The starting design was a nanobody of 115 residues that found no well-defined position on its target, the ferredoxin subunit of a nitrite reductase or ring-hydroxylating dioxygenase from Flavobacteriaceae (possibly one domain of it). All structures and binding effects described here were computed, not measured in a laboratory.

Target sequence: MKKLIIPFCFLLLSGCVDNTTIINNCFLNVYISGTINLNNPQFLNLQVPLGYASATIDGRDLLIIKSTSSYKAYDLECPEADCSDKMTFDGLKLICPCSKKEYNSLNGSPIDGEGCFALEYNVMQTNNSTLQITR

Starting nanobody: QVQLVESGGALVQPGGSLRLSCAASGFTVRLSRMRWYRQAPGKEREWVAGMVPPPGYTSYEDSVKGRFTISRDDARNTVYLQMNSLKPEDTAVYYCNVRLSRDYWGQGTQVTVSS

Computed backbone of the complex, before any changes:
């Protein structure tokens, strides 16, 4: 997938936009900024490989997944606006309960068709116990 | 702030057509994930149709596929639901929805399909 972000270095106050953010045109007006504490008991599963947990940040419900060396976070809203209920996760796939559409938890791609990707958030571990999740 | 106002609900005969409108303010329809729901008396609110920002993929609940069409008019900041070949089971209050940081709903518009 090609992502075309103009990599201009503006004044620092206006920011330099880097091409590290995954563009998802199906979720153009969704923004969050928050942190989670991995020592919180609800997040203990994130300390083991392939563990996962859910969280709510800025009113959005997220699935957080521990991969081999990092974390991934996906919005639980069905990508094609085809359900108000949250997607479920079976350990491998995100599943929209209304349409039964399935999405790859590695990159958010729709498994059996064209269409929207699941919305992935940027996750940065800022220290041993803190994940910063942003978009 | 965010406001959704549905209109166009009416009494129609089976087989008839109707177009619902959802006038939006406080956000830009073109950039938003827009949905239609309906609720029949004594039943839970159910999803009917959805539309995402451009390229504008649309999706429909199985019972309305081929009969209903969601669309938008970006200049008027308005979403539509064109309903054709209406059946008595389409009788419900129809709601427009947008999910931003949370769900926002309109007041609803009543559609009644009856002879």
């Amino acid at each position: 997938m090609k992502k075309l972000i103009i990599p201009f270095c503006f004044l620092l106050l206006s920011g330099c936009v880097d091409n590290t953010t995954i563009i998802n045109n199906c979720f153009l007006n969704v923004y969050i900024s928050g942190t989670i504490n991995l020592n919180n008991p609800q997040f203990l599963n994130l300390q083991v490989p392939l563990g996962y947990a859910s969280a709510t940040i800025d009113g959005r419900d997220l699935l957080i997944i521990k991969s081999t060396s990092s974390y991934k976070a996906y919005d639980l809203e069905c990508p094609e606006a085809d359900c108000s209920d949250k997607m479920t996760f079976d350990g491998l796939k995100l599943i929209c309960p209304c349409s039964k559409k399935e999405y790859n938890s590695l990159n958010g791609s729709p498994i059996d068709g064209e269409g929207c990707f699941a919305l992935e958030y940027n996750v940065m571990q800022t220290n041993n116990s803190t994940l910063q999740i942003t978009r | 702030q965010v406001q959704l106002v549905e209109s166009g609900g009416a009494l129609v005969q089976p087989g008839g057509s109707l177009r619902l409108s959802c006038a939006a303010s406080g956000f830009t329809v073109r950039l938003s994930r827009m949905r239609w729901y309906r609720q029949a008396p004594g039943k839970e609110r159910e999803w009917v149709a959805g539309m995402v920002p451009p390229p504008g993929y649309t999706s429909y609940e199985d019972s309305v596929k081929g009969r209903f069409t969601i669309s938008r008019d970006d200049a008027r900041n308005t979403v539509y639901l064109q309903m054709n070949s209406l059946k008595p089971e389409d009788t419900a209050v129809y709601y427009c929805n947008v999910r931003l940081s949370r769900d926002y709903w309109g007041q609803g518009t009543q559609v009644t399909v009856s002879s």

Residues are numbered sequentially along each chain rather than by an antibody scheme. Every swap was made in the binder, on the running best of the time.

Round 1 tried R33V in CDR1, which, from what the model said, likely diminished binding. A long, positive side chain became a short, nonpolar one. Neither version had a reliable pose, so no contact could explain the loss.

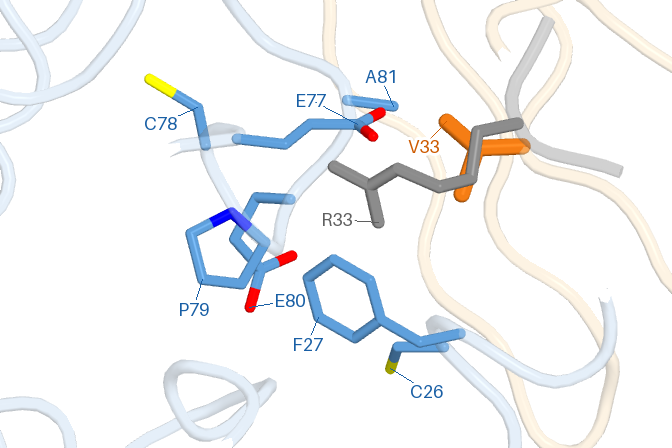
R33V near target residues C26, F27 and E77 to A81, with the old side chain gray, the new one orange and the target's residues blue. In every panel, a dashed line is a polar contact in that particular model; the description keeps to bonds found in a majority of the models.

Round 2 tested V52M in CDR2, and it came out behind the running best in the prediction. Methionine is longer and more flexible than valine, but the binder's placement stayed uncertain and the cause unclear.

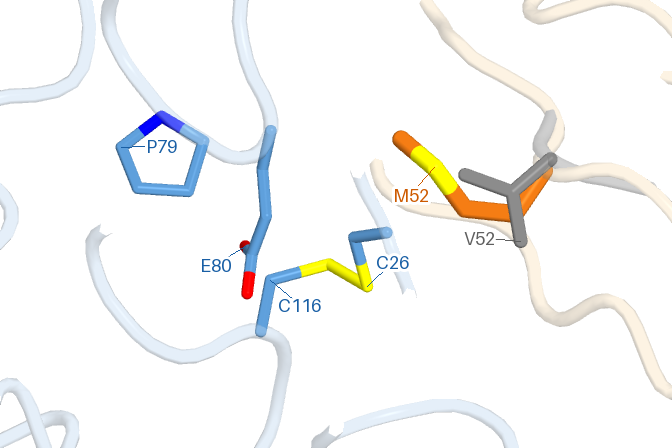
V52M near target C26, P79, E80 and C116, with the old binder laid onto the new pose.

In round 3, R99A in CDR3 rendered the modelled binder less potent. It removed a positive charge and most of a side chain, again with no dependable contacts to interpret.

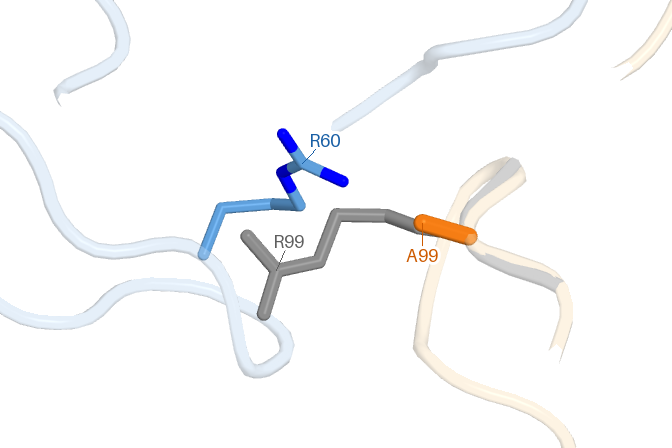
R99A near target R60, with the old binder laid onto the new pose.

Carrying R33L in round 4, the binder was expected to attach less firmly. Leucine, though larger than valine, was no substitute for arginine either, and the pose remained unresolved. The starting design was still the running best.

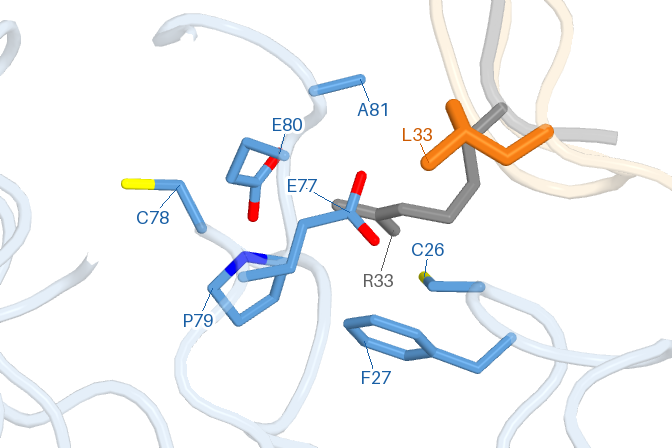
R33L near target C26, F27 and E77 to A81.

With L100D included in CDR3 in round 5, the binder was predicted to outbind the running best, and the swap was kept. A credible pose emerged, with D100 making a backbone hydrogen bond to target R60, a strand residue. An acidic side chain plausibly suited that positive neighbor better than leucine had, although no salt bridge appeared.

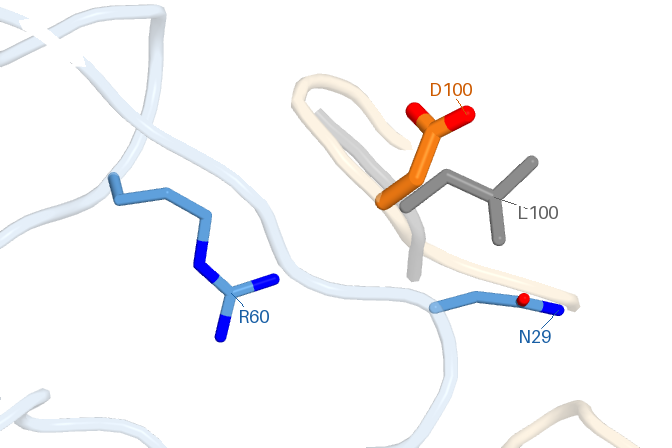
L100D near target N29 and R60.

Round 6 brought P53I in CDR2, which by the model's account weakened binding greatly. P53 had rested against target C26 and L28, and with isoleucine the pose dissolved. Both residues are nonpolar, so proline's compact ring and its restraint on the backbone were probably what mattered.

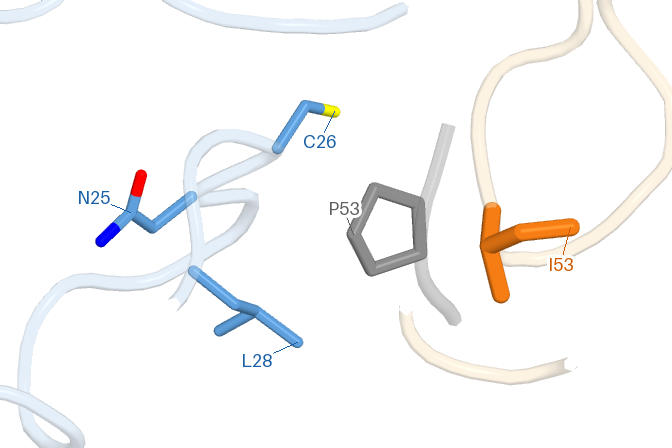
P53I near target N25, C26 and L28.

When R33I was tested in round 7, its predicted binding fell behind the running best. R33 had formed a salt bridge with target E77, donated hydrogen bonds to the backbone of C26, C78 and P79, and lain against F27, E77 and A81. With isoleucine, no clear pose survived. Like valine and leucine, it lacks the charge and hydrogen-bond donors that this pocket appeared to require.

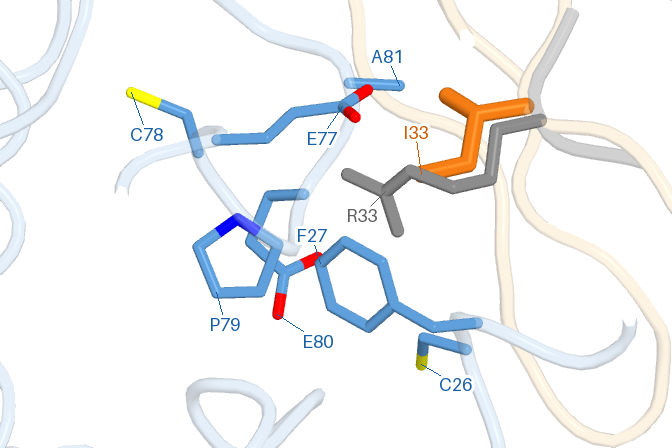
R33I near target C26, F27 and E77 to A81.

Round 8 paired P55G in CDR2 with D100L, which together made the binder less potent in the model. P55 had no consistent target contact, whereas D100 had bonded to target R60, and the double variant could not be placed reliably. Undoing round 5 could have explained the loss by itself, leaving the effect of glycine unknown.

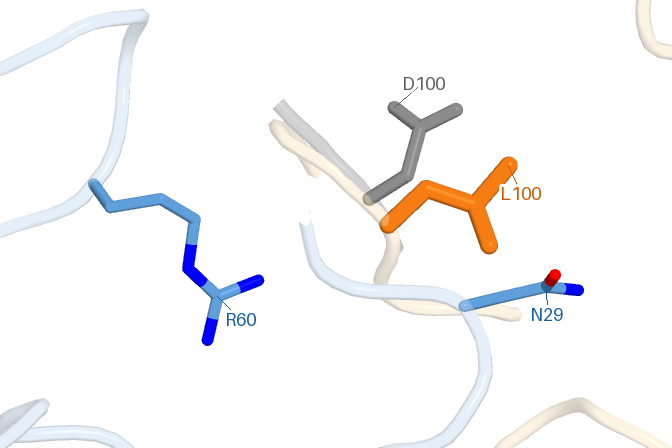
D100L near target N29 and R60.

Carrying V52L and Y57W, both in CDR2, the binder of round 9 was computed to hold far less firmly. V52 had nestled against target C26, E80 and C116, and Y57 against G115 and C116, but the variant had no settled pose. Larger side chains may have crowded a close fit, in keeping with V52M, though neither swap could be blamed separately.

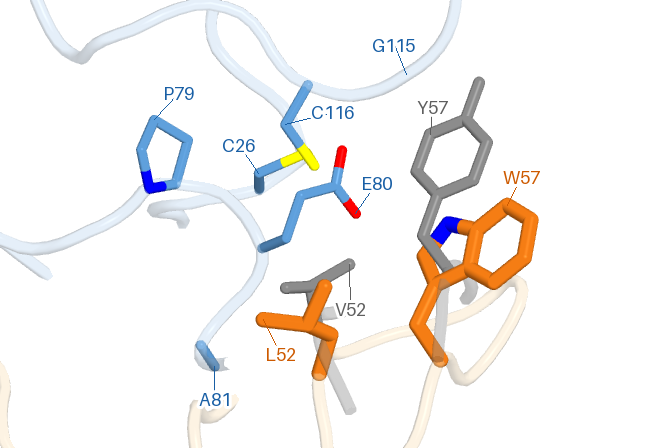
V52L and Y57W near target C26, P79 to A81, G115 and C116.

With G50S and S59H included in CDR2 in round 10, the binder was predicted to outbind the running best by a wide margin, and both were kept. G50 had only grazed target A81, while S50 pressed against it and hydrogen-bonded to its backbone. S59 had bonded to the backbone of target E80 and touched D82; H59 bonded to E80 itself and lay against both acidic residues.

Nearby, binder R35 gained a hydrogen bond to the A81 backbone, and framework Y37 exchanged simple contact with target S84 for a hydrogen bond. The pair seemed to knit the binder to this polar loop, but this round could not divide the credit.

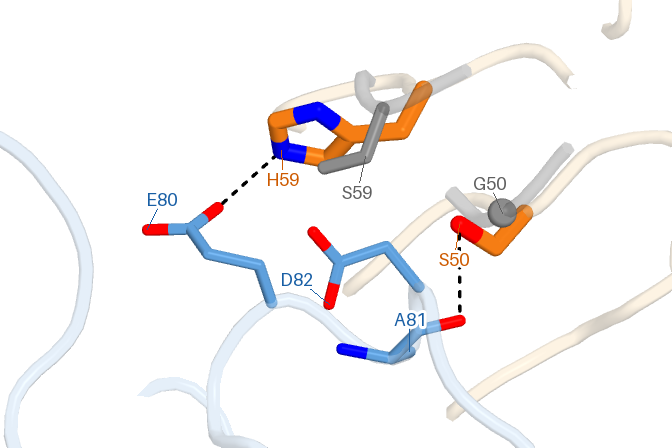
G50S and S59H near target E80, A81 and D82.

Round 11 tried S50N, which according to the model likely cut binding sharply. Asparagine still touched target A81, but its hydrogen bond went to the backbone of E80 instead, and binder S101 lost its bond to the backbone of target Y31. The longer amide was probably a poor fit where serine's small hydroxyl had just reached A81.

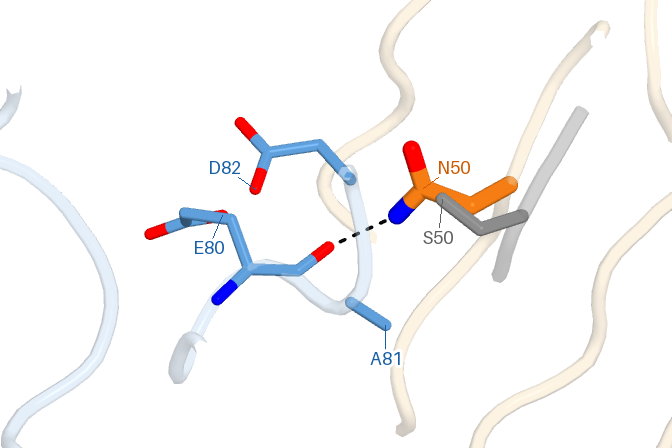
S50N near target E80, A81 and D82.

Tested in round 12, L31I in CDR1 came out about level with the running best in the calculation and was not kept. Isoleucine leaned on target L28 as leucine had. The bond from binder S101 to target Y31 vanished here too, so its loss alone was unlikely to explain round 11.

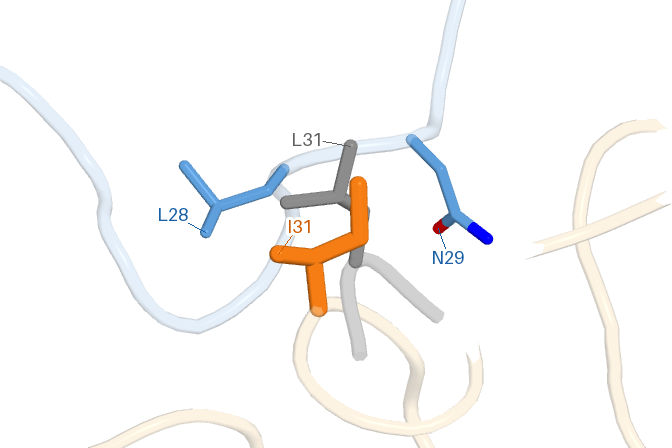
L31I near target L28 and N29.

In round 13, S101N in CDR3 rendered the binder more potent by prediction, and it joined the running best. Serine had hydrogen-bonded to the backbone of target Y31, and asparagine kept that bond while also reaching the backbone of target D58. Here the longer amide apparently had room to bridge separate stretches of the target chain.

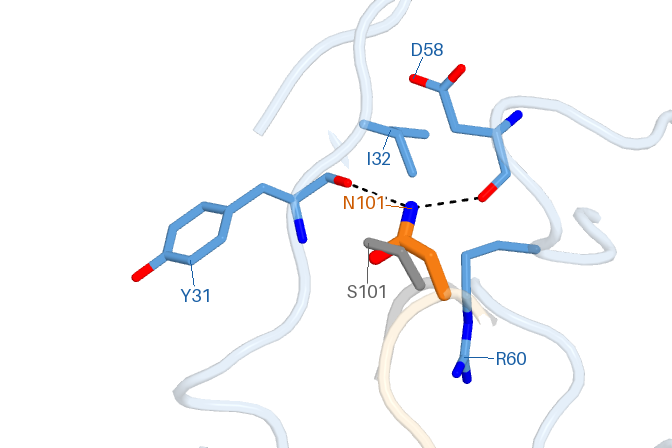
S101N near target Y31, I32, D58 and R60.

Carrying the reversion S50G in round 14, the binder was expected to grip less firmly. Glycine gave up serine's hydrogen bond and hardly met target A81. Binder R35 also lost its bond to the A81 backbone, and a new one from framework W47 evidently did not compensate. This isolated a contribution from S50, with glycine seemingly too small and asparagine too large.

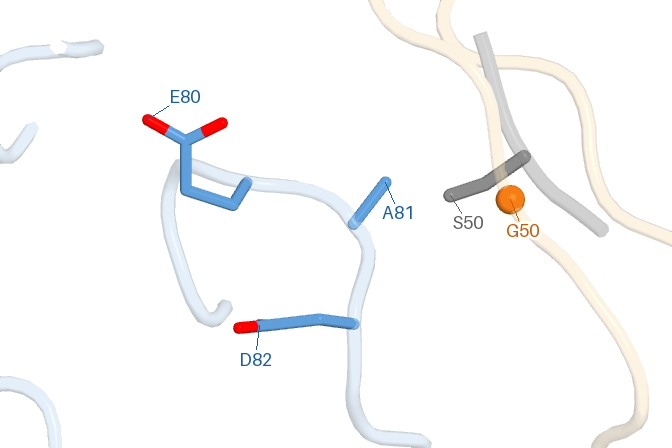
S50G near target E80, A81 and D82.

With L31D included in round 15, the modelled binder tracked the running best closely, and the swap was left out. Aspartate still touched target L28, though leucine's backbone-to-backbone hydrogen bond with N29 disappeared. Neither that bond nor a nonpolar side chain seemed essential here.

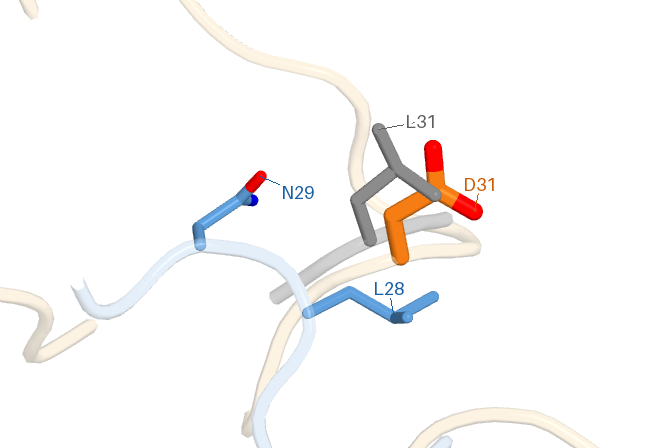
L31D near target L28 and N29.

Round 16 combined S50G with T58K in CDR2, and the model indicated that the pair likely diminished binding. Neither threonine nor lysine at binder position 58 engaged the target consistently. The bonds from S50 and R35 to target A81 were lost again, and Y37 merely touched S84. New hydrogen bonds from W47 and R99, to the backbones of target A81 and G59 respectively, brought no rescue. Since S50G had been unfavorable alone, T58K need not have done any harm.

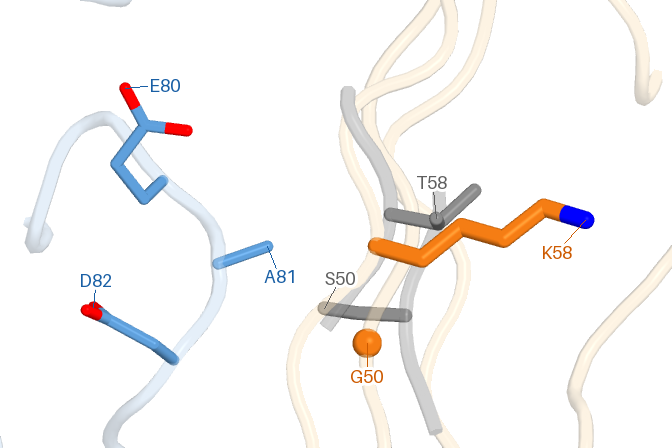
S50G and T58K, shown with target E80, A81 and D82.

The best design overall was that of round 13, carrying G50S, S59H, L100D and S101N. Its predicted binding was far better than that of the starting design, with moderate confidence in the modelled interface.

Final nanobody: QVQLVESGGALVQPGGSLRLSCAASGFTVRLSRMRWYRQAPGKEREWVASMVPPPGYTHYEDSVKGRFTISRDDARNTVYLQMNSLKPEDTAVYYCNVRDNRDYWGQGTQVTVSS

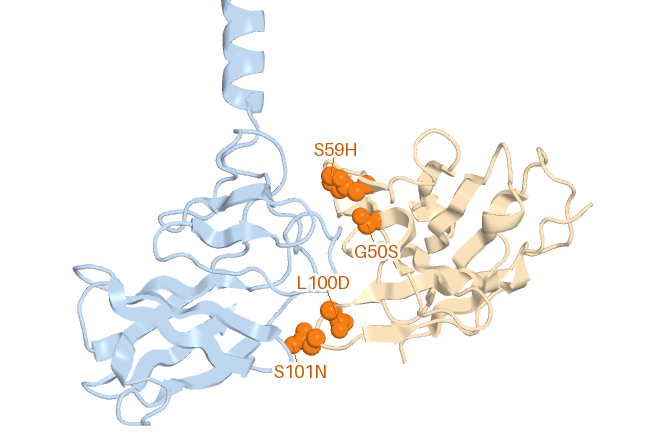
The final complex, with the target pale blue, the binder pale orange and the side chains that differ from the start as orange spheres.

The predictions favored a binder that met the target's acidic loop, E77 to S84, with positive charge and well-placed hydrogen-bond donors. Binder R33 and R35 both formed salt bridges with target E77 and bonded to exposed backbone. A small hydroxyl at binder position 50 suited A81, while H59, Y37 and W47, none varied alone, covered E80, S84 and D82. Beside them, the compact V52 and P53, together with Y57, fitted the target patch around C26, L28 and C116.

In CDR3, the model preferred aspartate at position 100, near target R60, and asparagine at 101, spanning the backbones of target Y31 and D58. Binder R99 sat close to the like charge of R60, yet alanine there had scored no advantage and was in fact unfavorable in the starting design. Binder position 31 tolerated both substitutes tried. The changes the predictions disfavored were nonpolar residues at 33, leucine at 100, glycine or asparagine at 50, and bulkier replacements around 52, 53 and 57.